# A helical minibinder for a Tdi1-domain protein

A proline stands out at this site, offering its nonpolar ring from a loop next to a patch of phenylalanines and aliphatic side chains. The target is a T6SS immunity protein Tdi1 C-terminal domain-containing protein from Actinomycetes, and the binder is an 86-residue miniprotein. Nothing here is measured: the complexes are predicted, and each effect on binding is judged from computed assessments of their interfaces.

Target sequence: MAIGAGSSFGNGIIRIHDAHQSRRAVALIGEVFPEYQGRVIPFAKDWLGRQFAVPTHDGLPTADRILLMEPGSGDAFVVDVTLADLFDQEMVEEPDTFLAADLFAEWRRQYPGRVPADECVGFKVPLFLGGQGEVENLEVSDEEVYWGLFGQLRSQVKG

Starting binder: SDKDDLIEYLKEFFIELFKDYYQQYFGEDVDDDEFEEKVDEKVEELEDEEFEDENFELKLFARFLELFLEVLYEFIKDGGLFFSLR

A model of the two together, with the target as the first chain:
Amino acid sequence: MAIGAGSSFGNGIIRIHDAHQSRRAVALIGEVFPEYQGRVIPFAKDWLGRQFAVPTHDGLPTADRILLMEPGSGDAFVVDVTLADLFDQEMVEEPDTFLAADLFAEWRRQYPGRVPADECVGFKVPLFLGGQGEVENLEVSDEEVYWGLFGQLRSQVKG
Amino acid sequence: SDKDDLIEYLKEFFIELFKDYYQQYFGEDVDDDEFEEKVDEKVEELEDEEFEDENFELKLFARFLELFLEVLYEFIKDGGLFFSLR
Repeated sequence: MAIGAGSSFGNGIIRIHDAHQSRRAVALIGEVFPEYQGRVIPFAKDWLGRQFAVPTHDGLPTADRILLMEPGSGDAFVVDVTLADLFDQEMVEEPDTFLAADLFAEWRRQYPGRVPADECVGFKVPLFLGGQGEVENLEVSDEEVYWGLFGQLRSQVKG
Repeated sequence: SDKDDLIEYLKEFFIELFKDYYQQYFGEDVDDDEFEEKVDEKVEELEDEEFEDENFELKLFARFLELFLEVLYEFIKDGGLFFSLR
């Protein structure tokens, strides 16, 4: 495996995409968030299977914001940070805000293994269907199945 | 394992990412030689930058992603007129 490819940090809390994973992420994003198809450049994913992406407008990338795309809630959040600020300061100083680090620590105390790159810790019951953001509502899921299922459920609920 | 090896890997990664995004947005293949030349010029600037030892790989990735986005923006905005603003 090439240096930096699929590299995980913080005991697996976040992973940096390689080209294959970014292509795969574009497809997954299209299943849950069809309104963003062709309008994102995914660059990382976290332990909850959320995608971090650069938004684009008319093909032009933006430099002062990112998208945090969360299948569990069916929401895509705009985070007004530069990439430098995100990686140099915000993830280091505010890991619970950006990566749910307190929940990750609780998860790891109960399930100490690393999650493989093609899996994620997903919600058993989606948040948009009343599931809670607690360890009891988490399980290891196949990433493609998780995004596909939650995309189908989201389309039935959110329209 | 060292900075030079990671830089070479990231160049390859971002060239592939550029090709994929360009085809996805425009529906056609691209000659990536101009993109590669711009990336190489920007990498020379990056090679002079200092990085803190902690989280070196993540910070280098962020700088490459920023370089990639700058080059992509100019390529798309100007219809392939790279490097005109030096």

That proline is the target's Pro61. The binder's helix 3 runs from it across the hydrophobic patch formed by target Phe9, Ile16, Phe43, Leu83 and Phe87. Helix 1 reaches from target Ile3, past Ala19 and Arg23, to Gly59. Every change is to the binder, and each mutant is built on and compared with the incumbent, the best design so far.

## The hydrophobic patch and its borders

Changing leucine 6 and alanine 62 both to methionine leaves the binder about as likely to bind, by the model. Met6 touches target Ile3 as leucine did, while Met62 keeps target Phe87 and also reaches Phe43 and Met91. The wider contact brings no net gain, and the starting design stays the incumbent.

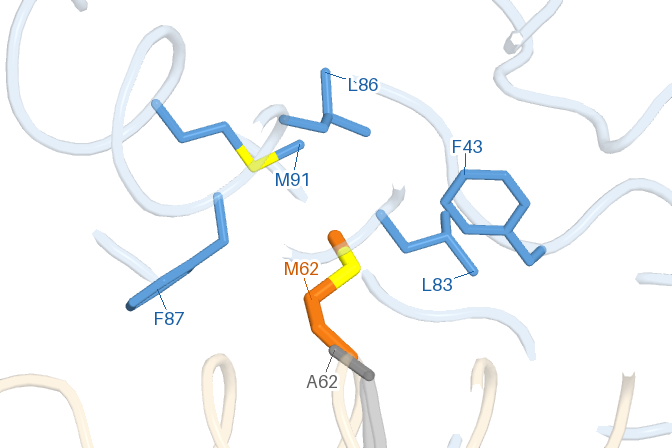
Alanine 62 to methionine, with the old side chain gray, the new one orange, and target residues including Phe43, Phe87 and Met91 blue. In every panel, a dashed line is a polar contact in that particular model; the text follows the consensus of the predictions, so the two can differ.

Leucine 6 to tyrosine with lysine 59 to arginine makes binding less likely in the model. The original residues rest on target Ile3 and Asp88, respectively. Both replacements are bulkier, but the mutant cannot be placed reliably on the target, so neither can be singled out.

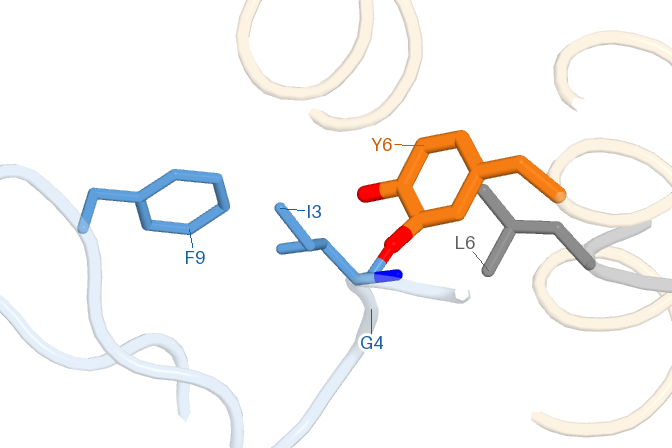
Leucine 6 to tyrosine beside target Ile3, Gly4 and Phe9.

With tyrosine 25 to glycine and isoleucine 76 to threonine, the predicted chance of binding falls. Tyr25 packs against target Asp58 and Gly59 and hydrogen-bonds to their backbone, and Ile76 touches target Leu60. No dependable complex emerges, perhaps because both changes strip cover from the same loop and glycine also weakens helices.

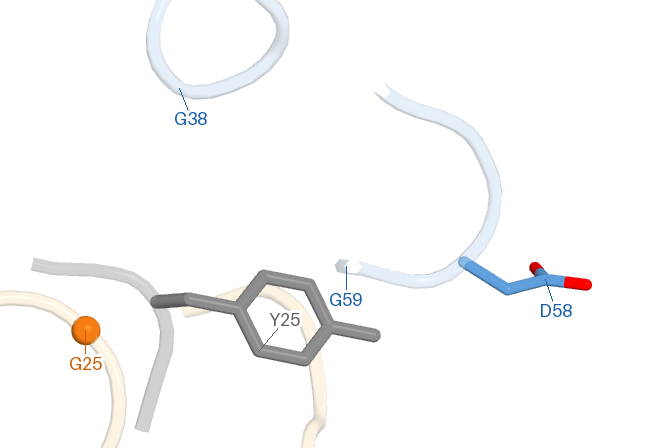
Tyrosine 25 to glycine near target Gly38, Asp58 and Gly59.

Leucine 6 to isoleucine plus tyrosine 73 to phenylalanine is also less likely to bind, by the model. The incumbent's Leu6 meets target Ile3, and its Tyr73 lies on target Leu60 and Pro61. Both changes preserve nonpolar bulk, yet the mutant's position is uncertain, and the old contacts do not explain why.

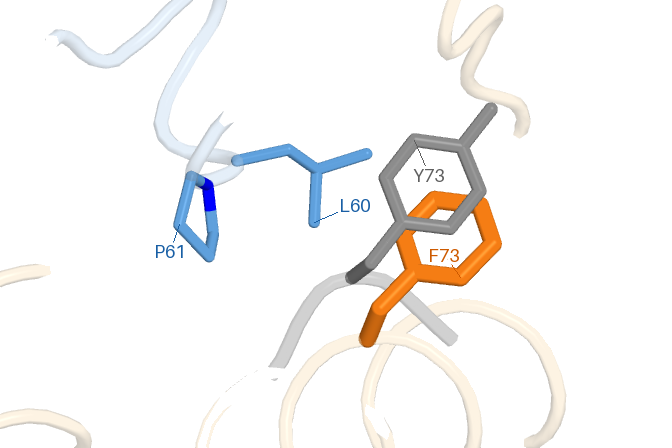
Tyrosine 73 to phenylalanine beside target Leu60 and Pro61.

The model rates tyrosine 25 to methionine with leucine 58 to phenylalanine as less likely to bind. Methionine cannot reproduce the tyrosine's hydrogen bonding to the target loop, and a rigid ring may crowd the space Leu58 fills among target Phe9, Ile16 and Phe87. Without a trustworthy structure, either explanation remains possible.

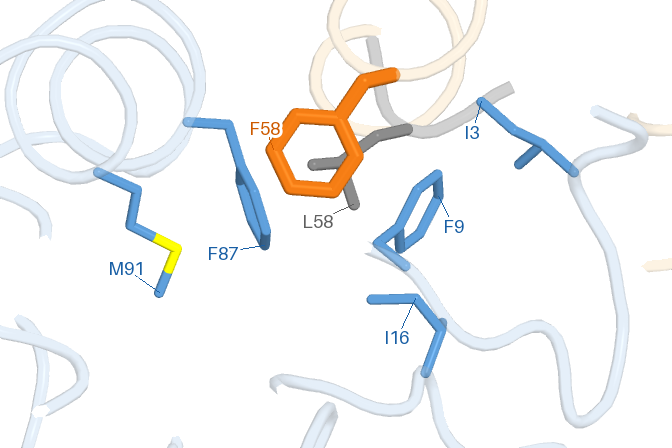
Leucine 58 to phenylalanine among target Phe9, Ile16 and Phe87.

## Helix 1 and the Pro61 loop

Phenylalanine 13 to leucine with serine 84 to lysine is more likely to bind, by the model, and becomes the incumbent. Leu13 keeps target Asp18 and Ala19 but gives up His17, and the binder's Glu16 now touches Ala19. Position 84, in a binder loop, makes no steady target contact before or after. A smaller residue may seat helix 1 better on this partly polar surface, though an indirect effect of the lysine cannot be excluded.

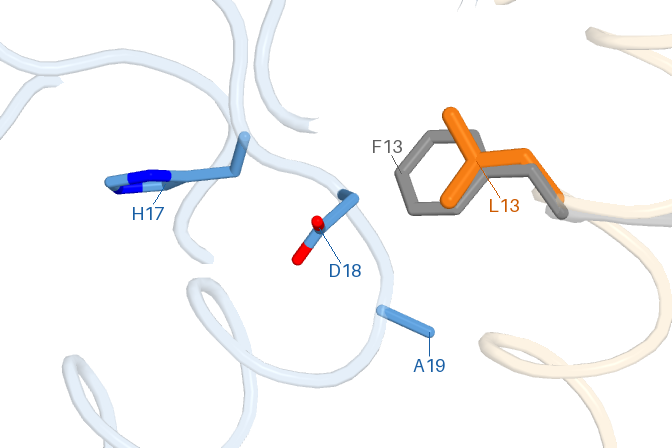
Phenylalanine 13 to leucine beside target His17, Asp18 and Ala19.

Leucine 72 to arginine together with isoleucine 76 to leucine leaves the binder far less likely to bind in the model. Leu72 sits on target Pro61, and Ile76 on Gly59 and Leu60. The mutant has no convincing placement. A charge against the proline ring is a plausible cause, but the reshaped side chain at 76 could contribute.

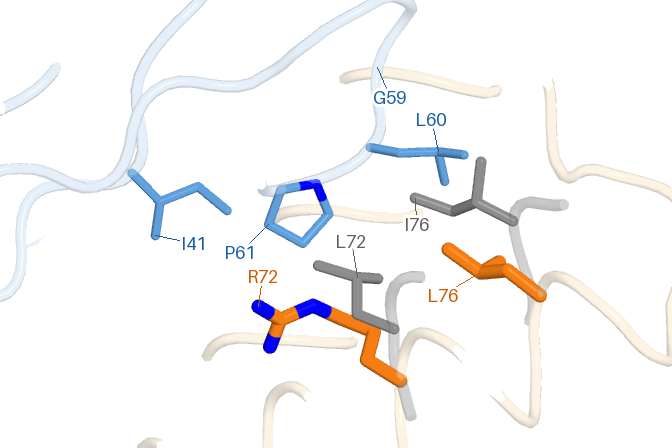
Leucine 72 to arginine and isoleucine 76 to leucine near target Gly59, Leu60 and Pro61.

Binding becomes much less likely, by the model, with tyrosine 21 to phenylalanine and leucine 58 to isoleucine. Tyr21 packs against target Ile41, Thr56 and Gly59 and hydrogen-bonds to the Gly59 backbone, while Leu58 meets target Phe9 and Phe87. The pair removes a hydroxyl and moves a branch point, and the complex is no longer well defined.

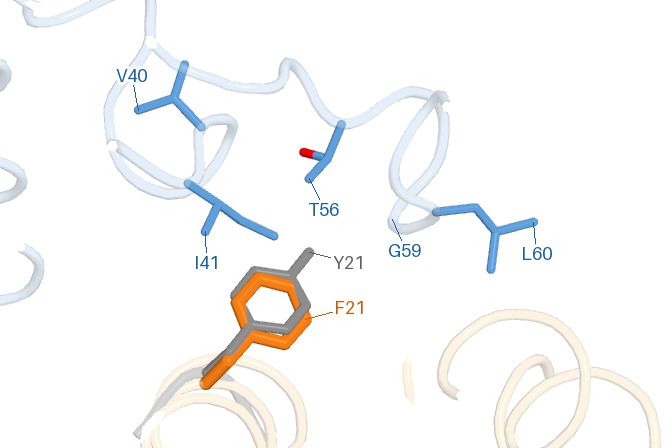
Tyrosine 21 to phenylalanine near target Ile41, Thr56 and Gly59.

Tyrosine 9 to threonine with tyrosine 73 to isoleucine sharply lowers the predicted likelihood of binding. Tyr9 covers target Ile3 and Gly4 and hydrogen-bonds to the Gly4 backbone, and Tyr73 covers target Leu60 and Pro61. The model finds no firm arrangement, possibly because short, beta-branched residues lack the reach and suit helices less well.

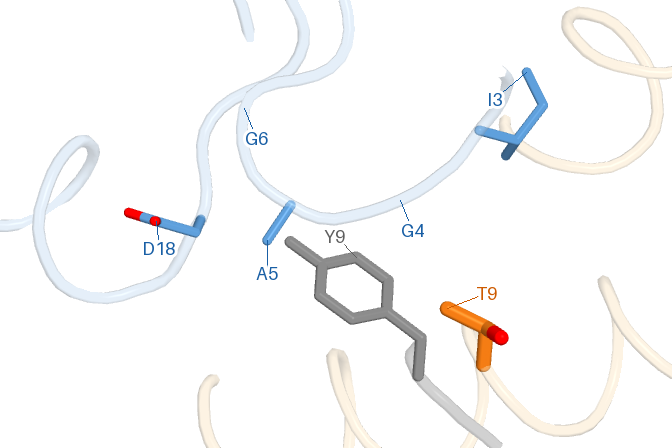
Tyrosine 9 to threonine near target Ile3, Gly4 and Ala5.

On its own, tyrosine 21 to phenylalanine is far less likely to bind, by the model. The ring that meets target Ile41 and Thr56 remains, so the loss of a reliable complex traces to the missing hydroxyl, presumably through its bond to the target's Gly59 backbone. This change could account for the earlier pair's result, leaving isoleucine at 58 unjudged.

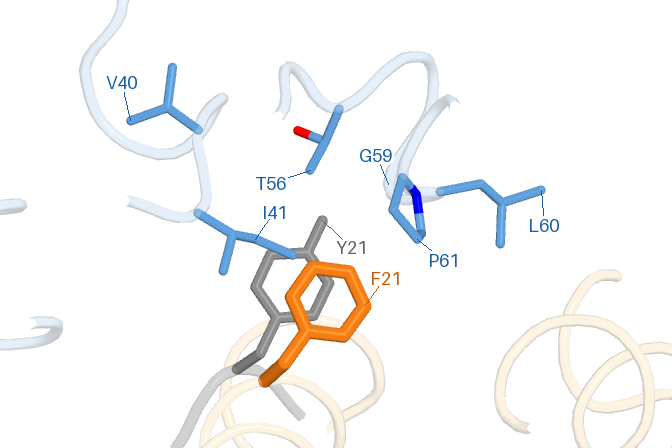
Tyrosine 21 to phenylalanine among target Ile41, Thr56, Gly59 and Pro61.

Tyrosine 73 to asparagine, also alone, reduces the modelled chance of binding. A small polar amide is a poor substitute for a broad ring over target Leu60 and Pro61, which may be why no clear binding mode appears. Lost packing need not be the whole story, since the earlier mutant carrying phenylalanine here also fell behind, albeit with a second change.

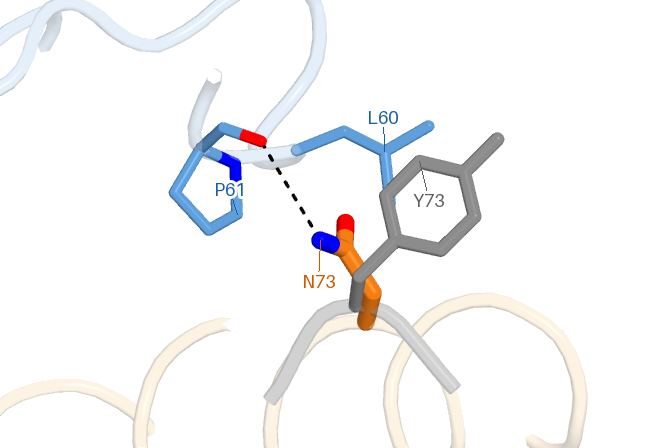
Tyrosine 73 to asparagine next to target Leu60 and Pro61.

## The Phe43 surface and the surrounding rim

Leucine 65 to methionine raises the likelihood of binding, by the model, and this mutant takes over as incumbent. Met65 touches the same target residues, Phe43 and Leu83, and the binder's Ala62 gains contact with Leu83. The flexible, unbranched chain probably fits this nonpolar surface more closely.

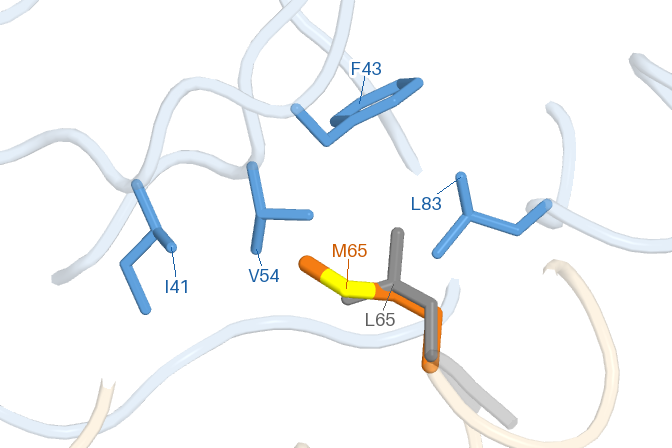
Leucine 65 to methionine among target Phe43, Val54 and Leu83.

On this incumbent, tyrosine 21 to phenylalanine again makes binding far less likely in the model. Here Tyr21 hydrogen-bonds to target Thr56 as well as to the Gly59 backbone. Phenylalanine can do neither, and the prediction settles on no credible complex despite the methionine at 65.

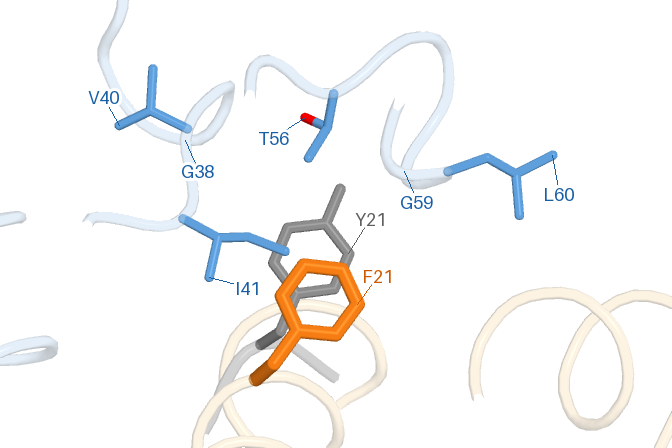
Tyrosine 21 to phenylalanine near target Gly38, Ile41, Thr56 and Gly59.

The model finds isoleucine 76 to tyrosine much less likely to bind. Ile76 lies against target Gly59 and Leu60, where a large ring may not fit, although the mutant's placement is too uncertain to show a clash. Size cannot be a general explanation, as threonine and leucine here also belong to losing pairs.

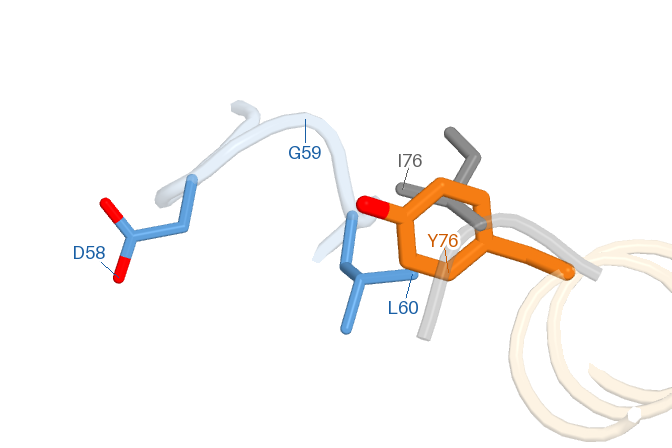
Isoleucine 76 to tyrosine beside target Asp58, Gly59 and Leu60.

Aspartate 20 to asparagine with leucine 58 to alanine brings a steep drop in the predicted chance of binding. The first removes the charge behind a salt bridge to target Arg23, and the second removes most of the side chain packed among target Phe9, Ile16 and Phe87. Either loss could explain why the binder finds no definite position.

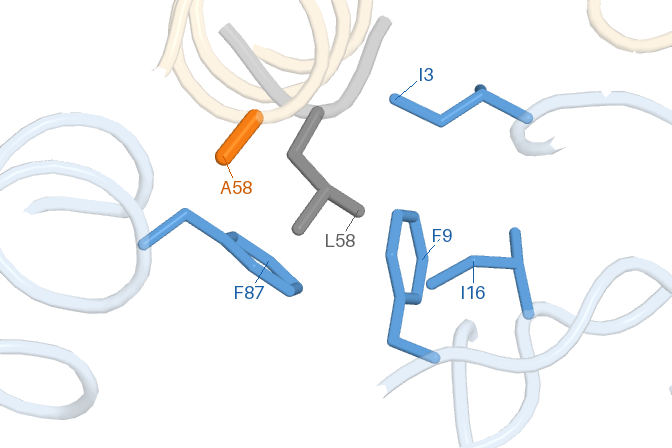
Leucine 58 to alanine among target Phe9, Ile16 and Phe87.

Tyrosine 9 to methionine with lysine 59 to arginine is far less likely to bind, by the model. Arg59 adds a salt bridge to target Asp88, and the binder's Leu17 reaches target Ala19, but Met9 only grazes target Ile3 and Gly4, which the tyrosine covers. That lost packing may outweigh the new bridge, though arginine, now in its second losing pair, could itself be costly.

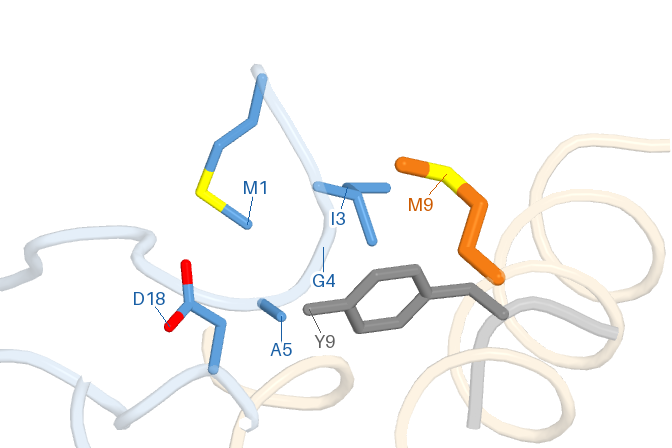
Tyrosine 9 to methionine near target Met1, Ile3 and Gly4.

Methionine 65 to tryptophan lowers the odds of binding in the model. Trp65 still meets target Phe43 and Leu83, and the binder gains contacts from Phe61 to target Ser7 and Phe9 and from Leu17 to target Ala19. However, its Tyr21 loses both packing and hydrogen bonding with target Thr56, and its Tyr9 leaves target Gly4. The bulky indole seems to shift the binder at the expense of helix 1.

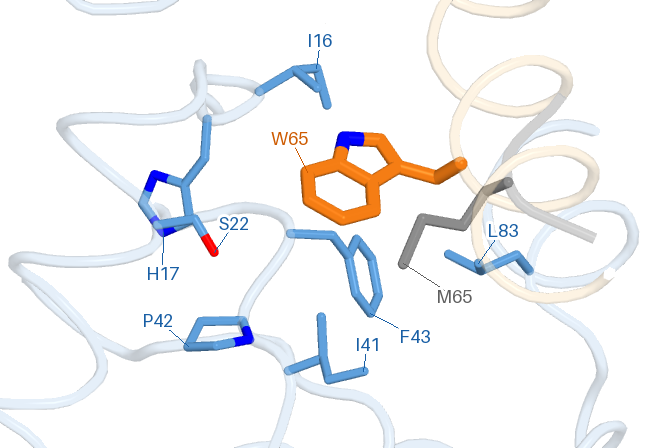
Methionine 65 to tryptophan among target Ile16, Phe43 and Leu83.

Leucine 69 to isoleucine with leucine 72 to phenylalanine is far more likely to bind, by the model, and replaces the incumbent. Ile69 keeps target Pro61 and trades Val54 for Ala63, while Phe72 stays on Pro61. The binder's Phe18 now reaches target Ile41 and Pro61, and its Glu16 forms a salt bridge with target Arg23. In exchange, binder Tyr25 and Glu66 lose hydrogen bonds to the backbones of target Asp58 and Ala84, and binder Phe61 leaves target Phe87. Aromatic rings pack well on proline, so a better enclosure of Pro61 is a reasonable inference, but the two changes cannot be credited separately.

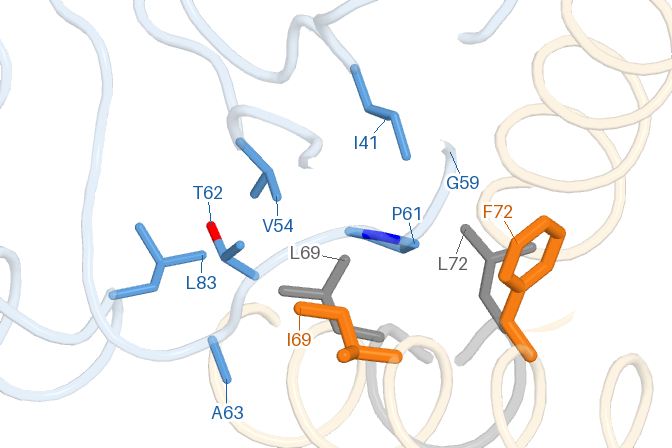
Leucine 69 to isoleucine and leucine 72 to phenylalanine around target Val54, Pro61 and Ala63.

## What this target wants

The best design carries Leu13, Met65, Ile69, Phe72 and Lys84. By the model, it is far more likely to bind than the starting design, and its interface is confidently predicted.

Final binder: SDKDDLIEYLKELFIELFKDYYQQYFGEDVDDDEFEEKVDEKVEELEDEEFEDENFELKLFARFMELFIEVFYEFIKDGGLFFKLR

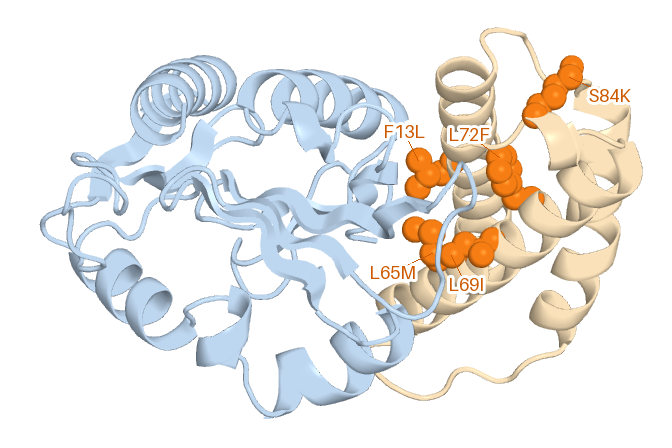
The whole final complex, with the target pale blue, the binder pale orange and the side chains that differ from the start as orange spheres.

The predictions favor a nonpolar enclosure of target Pro61, built from binder Phe18, Ile69 and Phe72. They most clearly favor tyrosine at binder position 21, whose hydroxyl can pair with target Thr56 and nearby backbone (Gly38 in the final complex). On target Phe43 and Leu83, they prefer flexible methionine at binder position 65 to either leucine or tryptophan.

Mutants with paired changes give weaker support to binder Leu13 by target Ala19, Leu58 in the hydrophobic patch, Tyr9 over target Ile3, Tyr25 on target Gly59, and acidic Asp20 facing target Arg23.

Among single changes, the predictions argue against removing the hydroxyl at 21, placing asparagine at 73, or introducing tryptophan at 65 or tyrosine at 76. Arginine at 59 or 72 is suspect but never isolated. Overall, the model favors close fit and preserved hydrogen bonding at Tyr21 over added bulk, and an extra contact or salt bridge is not enough by itself.